Client: Which surface of the target, an Enterococcus iron chaperone, does this nanobody cover?

The target sequence is MDAYLHAQPLARQEILTKVRQLIRQGAPEAIEKISYGMPTFWQGENVVHFANFKHHLGFYPTPEAISHFANQLTDYKTSKGAVQFPYSQAIPYELIGDITRWKVAQMEKK

The starting nanobody is EVQLVESGGGLVQAGGSLRLSCVASGITIKDNLVAWYRQPPGNERDWVATIVDDDTMYADSVKGRFTVSRDNAKNTLYLQMNSLEPEDTATYYCWDAFNKIWGQGTLVTVSS

Folding the sequences together gives this model.
Amino acid sequence: MDAYLHAQPLARQEILTKVRQLIRQGAPEAIEKISYGMPTFWQGENVVHFANFKHHLGFYPTPEAISHFANQLTDYKTSKGAVQFPYSQAIPYELIGDITRWKVAQMEKK
Amino acid sequence: EVQLVESGGGLVQAGGSLRLSCVASGITIKDNLVAWYRQPPGNERDWVATIVDDDTMYADSVKGRFTVSRDNAKNTLYLQMNSLEPEDTATYYCWDAFNKIWGQGTLVTVSS
Repeated sequence: MDAYLHAQPLARQEILTKVRQLIRQGAPEAIEKISYGMPTFWQGENVVHFANFKHHLGFYPTPEAISHFANQLTDYKTSKGAVQFPYSQAIPYELIGDITRWKVAQMEKK
Repeated sequence: EVQLVESGGGLVQAGGSLRLSCVASGITIKDNLVAWYRQPPGNERDWVATIVDDDTMYADSVKGRFTVSRDNAKNTLYLQMNSLEPEDTATYYCWDAFNKIWGQGTLVTVSS
């Protein structure tokens, strides 16, 4: 996790560090690792992933989370298990946290 | 049934090029997070490249030499490998993260 963040452009490191912190707060028992080349939070299975791109933050909370939060994601480009948060807009830190907490709650109901 | 079938591996000289293909059935590649991995002889599988939507990511060891792409009409993932080195010798696999499915692998051998 740390090596990935430190390899990113300085202009993006503050945003990515805040995203990491909010996901960690939403998944306090998750282990940080790298999967598929991306920062990943893992708690018995993958909770969420995120990645820096030139013009957007990629967030990958898996398909069930995208479906559940669809009404709050209408302003963003989404696909089956992914959402793009463009850096031209404010990053929705509270929404990222909400999605993460929801994912953890679903995993704990198993 | 979801299946991923790799092809395009073979023997190539150092400095050469190969293009690998991964044909999917039972899923639509453009809707998924799909990755290339490789397993060198006697080693574990290592991540190589990822494509999700129009976004691509590469391992540092292959940046500038390998390109991942897809053809949505053929439901096929590609890995273009240029400037191949003996260290690129491995069995190459495609992986679909959302369905958690591996392909069978295709062997690439790079000779010096």

Consultant: It covers a patch of loops and strands with a little helix, including the target's Tyr36, Met38, Phe53, Tyr60 and Ser79. Numbering is sequential along each chain, rather than an antibody scheme. The structures and binding effects, however plausible, are computed and not measured.

Client: The binder's Thr50, in CDR2, rests against the target's Tyr36 and hydrogen-bonds to its backbone. Where does T50K land relative to the start?

Consultant: Far below it in predicted binding. No reliable bound arrangement emerges, perhaps because a long, charged lysine cannot fit where threonine sits.

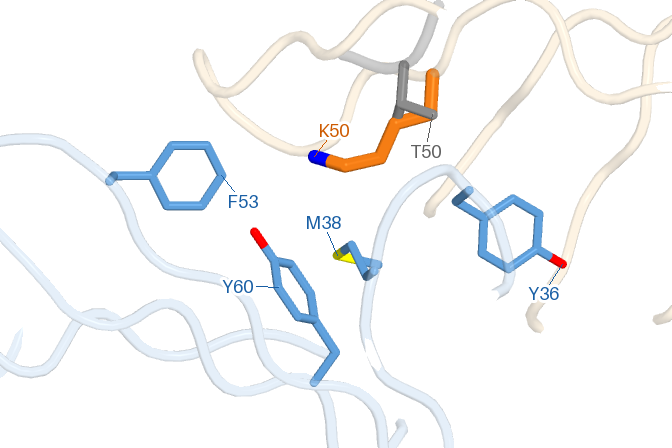
T50K near the target's Tyr36, Met38, Phe53 and Tyr60, with the old side chain gray, the new one orange and target residues blue. In every panel, a dashed line is a polar contact in that particular model; the description keeps to bonds found in a majority of the models.

Client: Ala97, in the binder's CDR3, also touches Tyr36. What is the expected outcome of A97F?

Consultant: Probably diminished binding. Phenylalanine keeps that contact and reaches the target's His49, but the ring may be too bulky here.

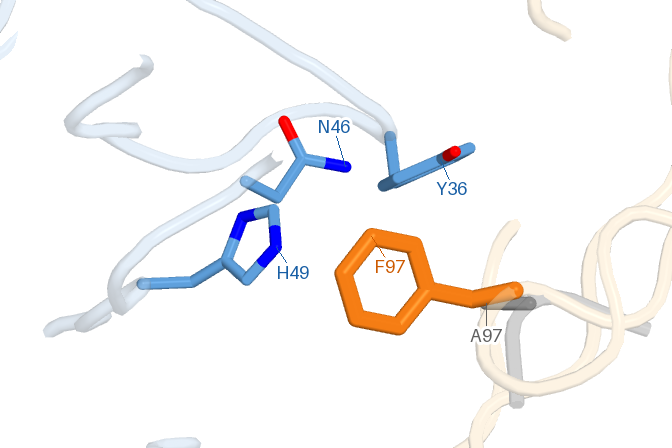
A97F with the target's Tyr36, Asn46 and His49.

Client: The binder's neighboring Phe98 lies against the target's Pro63 and Gly81. Should I expect F98T to leave binding intact, or change it?

Consultant: Leave it intact, as modelled. Threonine only grazes the target's Lys80, and the binder's Tyr37 loses contact with Tyr36, so these contacts seem dispensable. Phe98 stays.

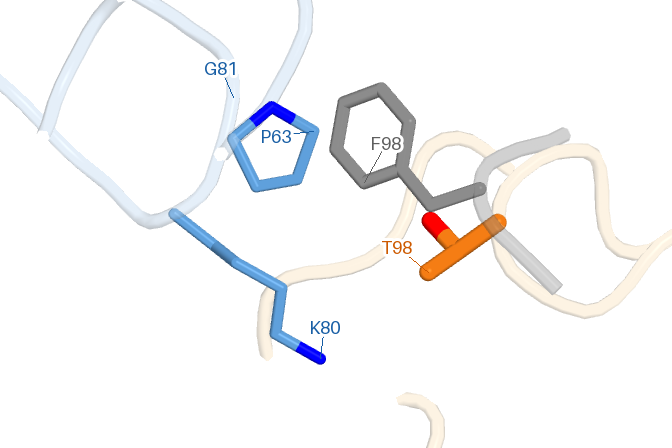
F98T with the target's Pro63, Lys80 and Gly81.

Client: The binder's Asp55, in CDR2, touches the target's Phe53 and hydrogen-bonds to its His56. Where does D55L land against the best design so far?

Consultant: Below it, by prediction. Leucine keeps only the Phe53 contact, and the binder shifts. Its Asp53 trades Ser79 for the target's Gln84, and its Met57 leaves Phe53 for the target's Gly37. That rearrangement may be the cost.

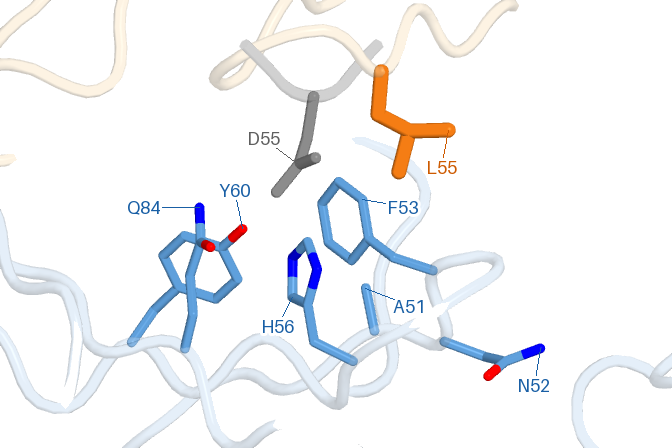
D55L with the target's Phe53, His56, Tyr60 and Gln84.

Client: What is the expected outcome of D55T, a smaller, polar replacement for that same aspartate?

Consultant: Probably weaker binding. Threonine also keeps only Phe53. The binder's Asp53 switches from Ser79 to Tyr60, and Thr50 loses its backbone hydrogen bond. Both branched replacements seem to unsettle the surrounding loop.

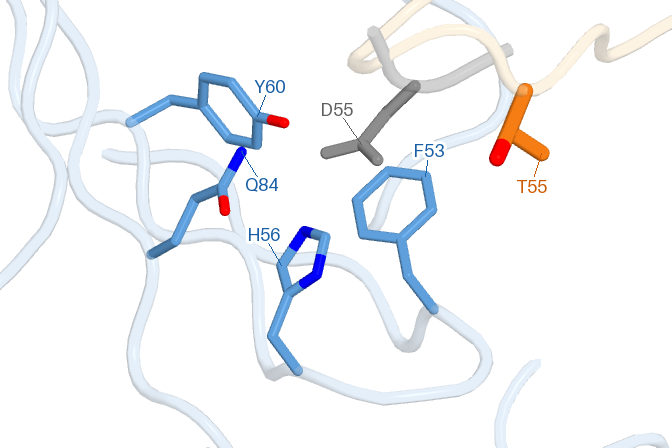
D55T with the target's Phe53, His56, Tyr60 and Gln84.

Client: Back at the binder's Thr50, bonded to the Tyr36 backbone, should I expect T50P to change binding?

Consultant: Yes, much for the worse in the prediction, with no dependable placement on the target. Proline, like lysine, lacks threonine's hydroxyl, and it may also distort the binder's backbone.

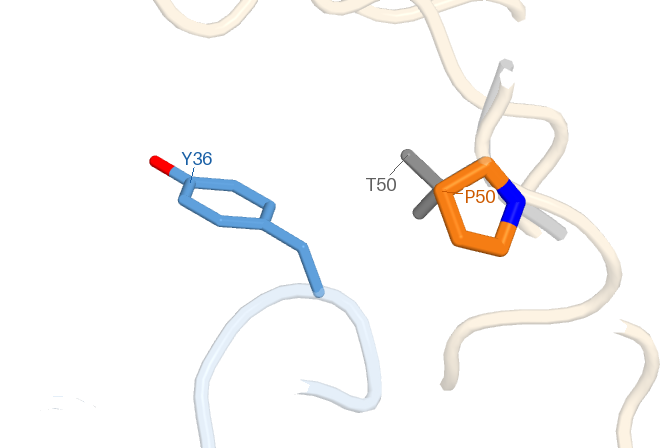
T50P with the target's Tyr36.

Client: The binder's Asp53, in CDR2, hydrogen-bonds to the target's Ser79. Where does D53G land?

Consultant: On par in predicted binding. Glycine merely brushes Ser79, suggesting that the bond contributes little. The starting design remains the best so far.

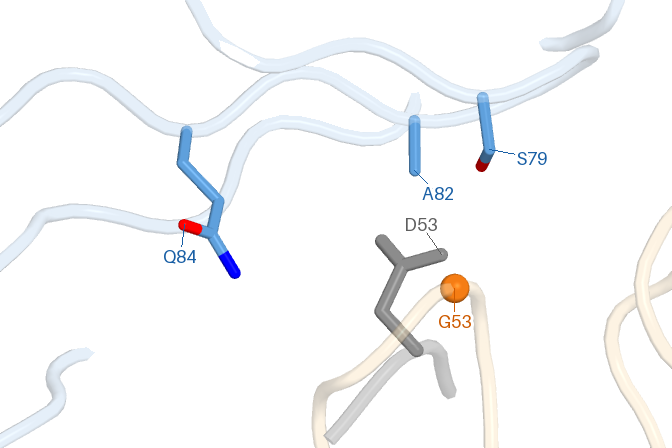
D53G with the target's Ser79, Ala82 and Gln84.

Client: Lys100, in the binder's CDR3, just reaches the target's Glu45. What is the expected outcome of K100N?

Consultant: Probably diminished binding. Asparagine makes no lasting contact, and the binder's Trp95 loses its hydrogen bond to Tyr36, although its Tyr37 gains one to that residue's backbone. A long, positive side chain may suit the acidic Glu45 better.

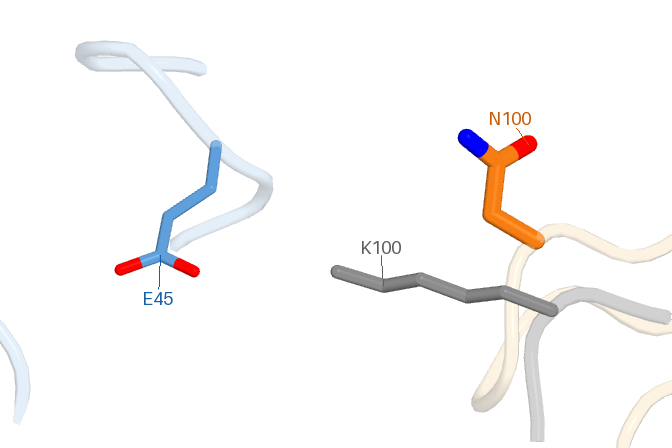
K100N with the target's Glu45.

Client: Asp31, in the binder's CDR1, grazes the target's Lys80. Should I expect D31S to leave binding intact?

Consultant: Expect a change for the better, so Ser31 is carried forward. Serine only skims Ser79 and Lys80, but the binder's Asn32 now hydrogen-bonds to Lys80, and Phe98 presses against it. The smaller residue may let that lysine settle against its neighbors.

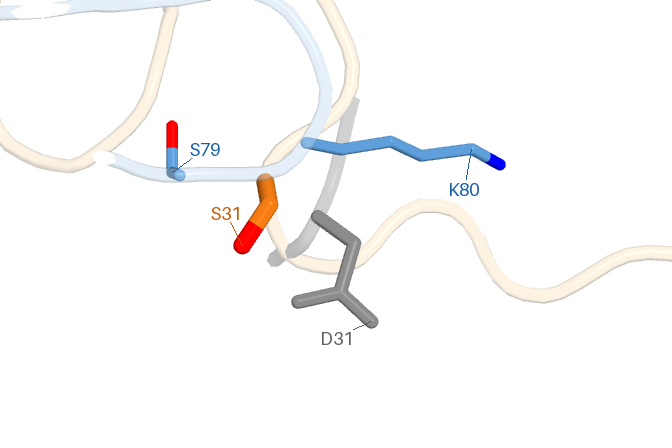
D31S with the target's Ser79 and Lys80.

Client: The binder's Met57, in CDR2, contacts the target's Met38 and Phe53. Where does M57F land relative to the Ser31 design?

Consultant: Above it in predicted binding, and Phe57 is kept. The ring retains both contacts and adds the target's Gly37 and Ala51, probably filling this hydrophobic patch more fully. The binder's Asp55 also moves its hydrogen bond from His56 to Tyr60.

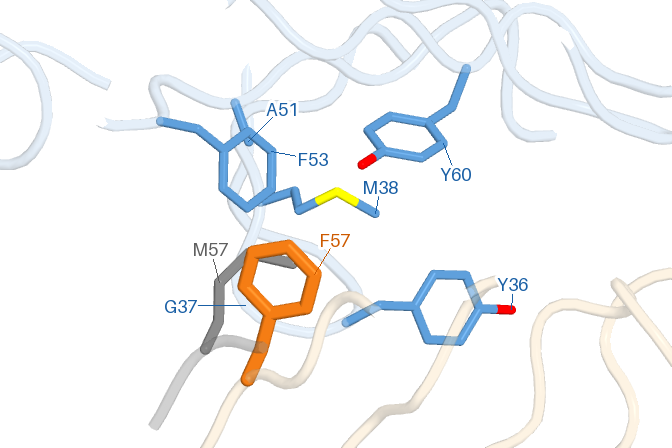
M57F with the target's Gly37, Met38, Ala51 and Phe53.

Client: With that aspartate touching Phe53 and bonded to Tyr60, what is the expected outcome of D55H?

Consultant: Probably improved binding, so His55 joins the best design so far. It touches Phe53 without the hydrogen bond, and the contacts alone don't explain the gain. A flat, polar ring may suit this aromatic neighbor, though leucine and threonine were compared before Ser31 and Phe57 were present.

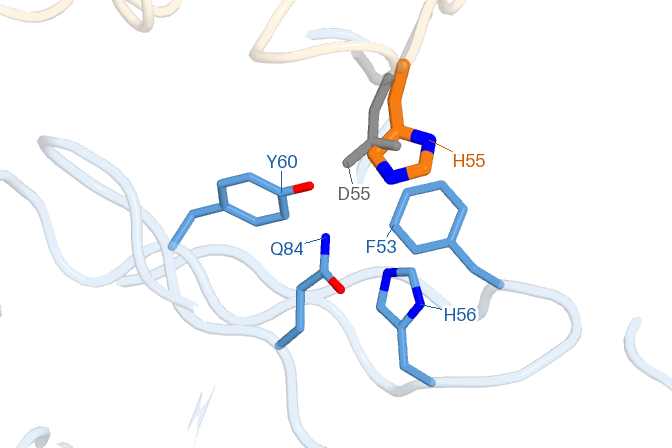
D55H with the target's Phe53, His56, Tyr60 and Gln84.

Client: The binder's Asn32, in CDR1, leans on Lys80 and hydrogen-bonds to it. Should I expect N32W to change binding?

Consultant: Yes, for the worse, as computed. Tryptophan leaves Lys80 for the target's Thr62, Pro63 and Gly81, bonding to the glycine's backbone. Meanwhile the binder's Ala97 loses Tyr36 and Phe98 loses Gly81, so the large ring may crowd CDR3.

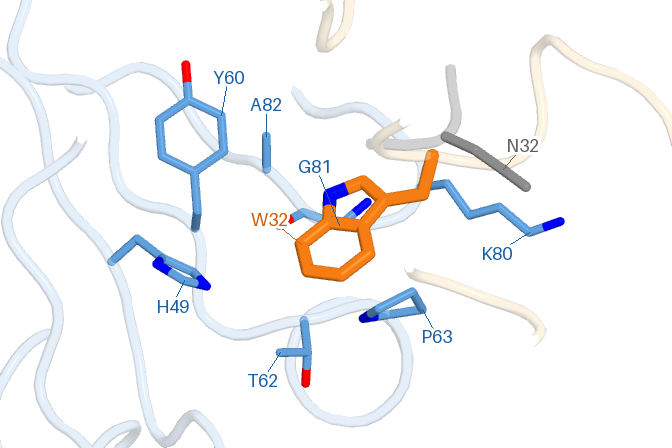
N32W with the target's Thr62, Pro63, Lys80 and Gly81.

Client: Where does N32D land, replacing that same Lys80 partner?

Consultant: Level with the best design so far in predicted binding. Aspartate forms a salt bridge with Lys80, which apparently serves about as well as the hydrogen bond. Asn32 stays.

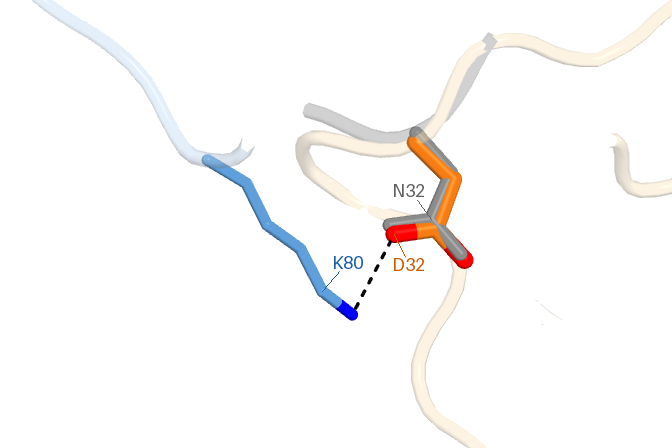
N32D with the target's Lys80.

Client: The binder's Asp53 still hydrogen-bonds to Ser79. What is the expected outcome of D53Q?

Consultant: Probably reduced binding. Glutamine bonds to both Ser79 and Gln84 and touches the target's Ala82, but Lys80 exchanges its bond with the binder's Asn32 for one with the binder's Asn99. Since glycine was tolerated, the extra length may be disturbing this region.

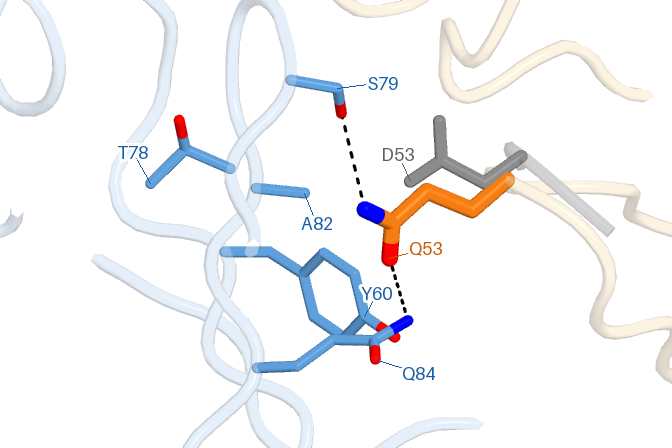
D53Q with the target's Ser79, Ala82 and Gln84.

Client: The binder's Lys100 now forms a salt bridge with Glu45. Should I expect K100R to leave binding intact?

Consultant: Yes, essentially intact in the prediction. Arginine preserves the bridge, consistent with a preference for positive charge here. Lys100 is retained.

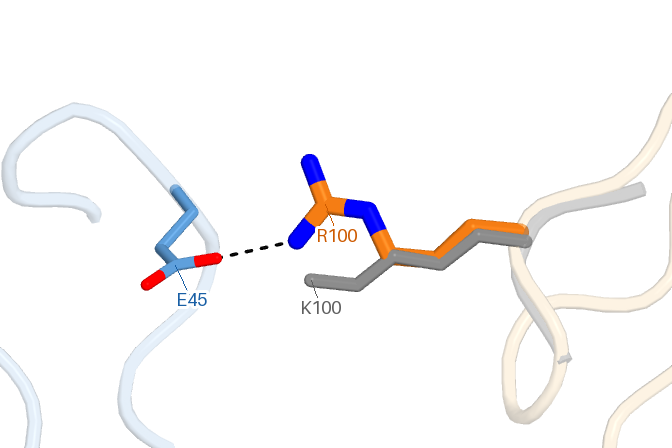
K100R with the target's Glu45.

Client: Leu33, in the binder's CDR1, sits against Tyr36. Where does L33F land?

Consultant: Far below the best design so far in predicted binding. Phenylalanine touches Tyr36 and Met38, and the binder's Ala35 meets Tyr36, but Phe57 loses Ala51. The ring may overfill the space around Tyr36, though these contacts hardly explain so large a drop.

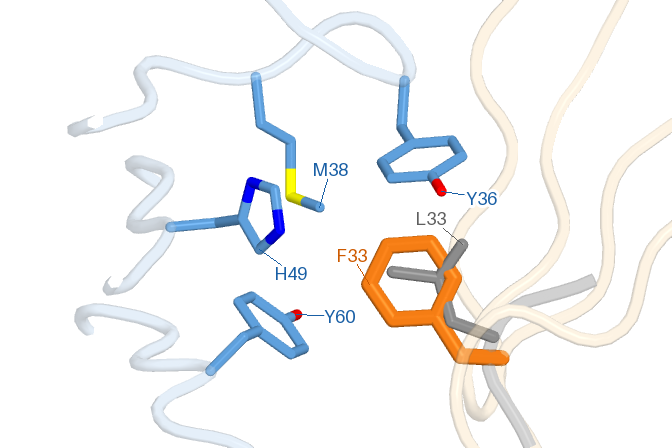
L33F with the target's Tyr36, Met38, His49 and Tyr60.

Client: Which design is best overall?

Consultant: The one carrying D31S, M57F and D55H. It has a confidently modelled interface and is predicted to bind far better than the start.

Its sequence is EVQLVESGGGLVQAGGSLRLSCVASGITIKSNLVAWYRQPPGNERDWVATIVDDHTFYADSVKGRFTVSRDNAKNTLYLQMNSLEPEDTATYYCWDAFNKIWGQGTLVTVSS

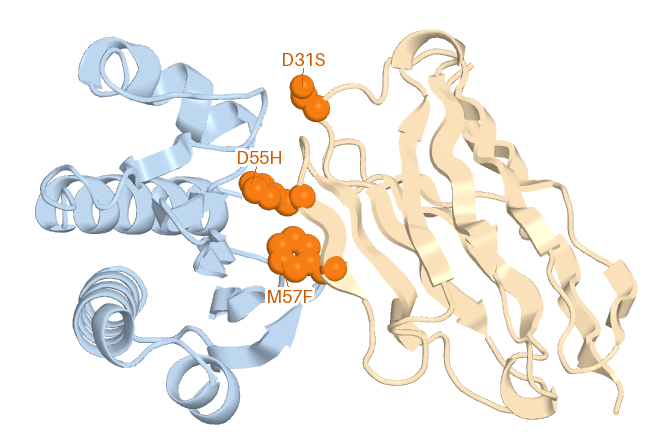
The final complex, with the target pale blue, the binder pale orange and side chains that differ from the start as orange spheres.

Client: So what does this target want from a binder?

Consultant: The predictions favor a close fit around the target's Tyr36, supplied by the binder's Leu33, Trp47, Thr50, Trp95 and Ala97, with hydrogen bonds from Thr50 and Trp95. They also favor phenylalanine at binder position 57, covering the target's Gly37, Met38, Ala51 and Phe53, and histidine at 55 against Phe53.

Near the target's Lys80, they favor a small serine at binder position 31 and asparagine or aspartate at 32. Opposite Glu45, position 100 suits lysine or arginine. Position 53 tolerates glycine and 98 tolerates threonine, at least in the starting design.

They argue most strongly against lysine or proline at 50 and phenylalanine at 33. They also disfavor large rings at 32 and 97, leucine or threonine at 55, glutamine at 53 and asparagine at 100. Extra contacts alone do not ensure better predicted binding, particularly when neighboring residues lose theirs.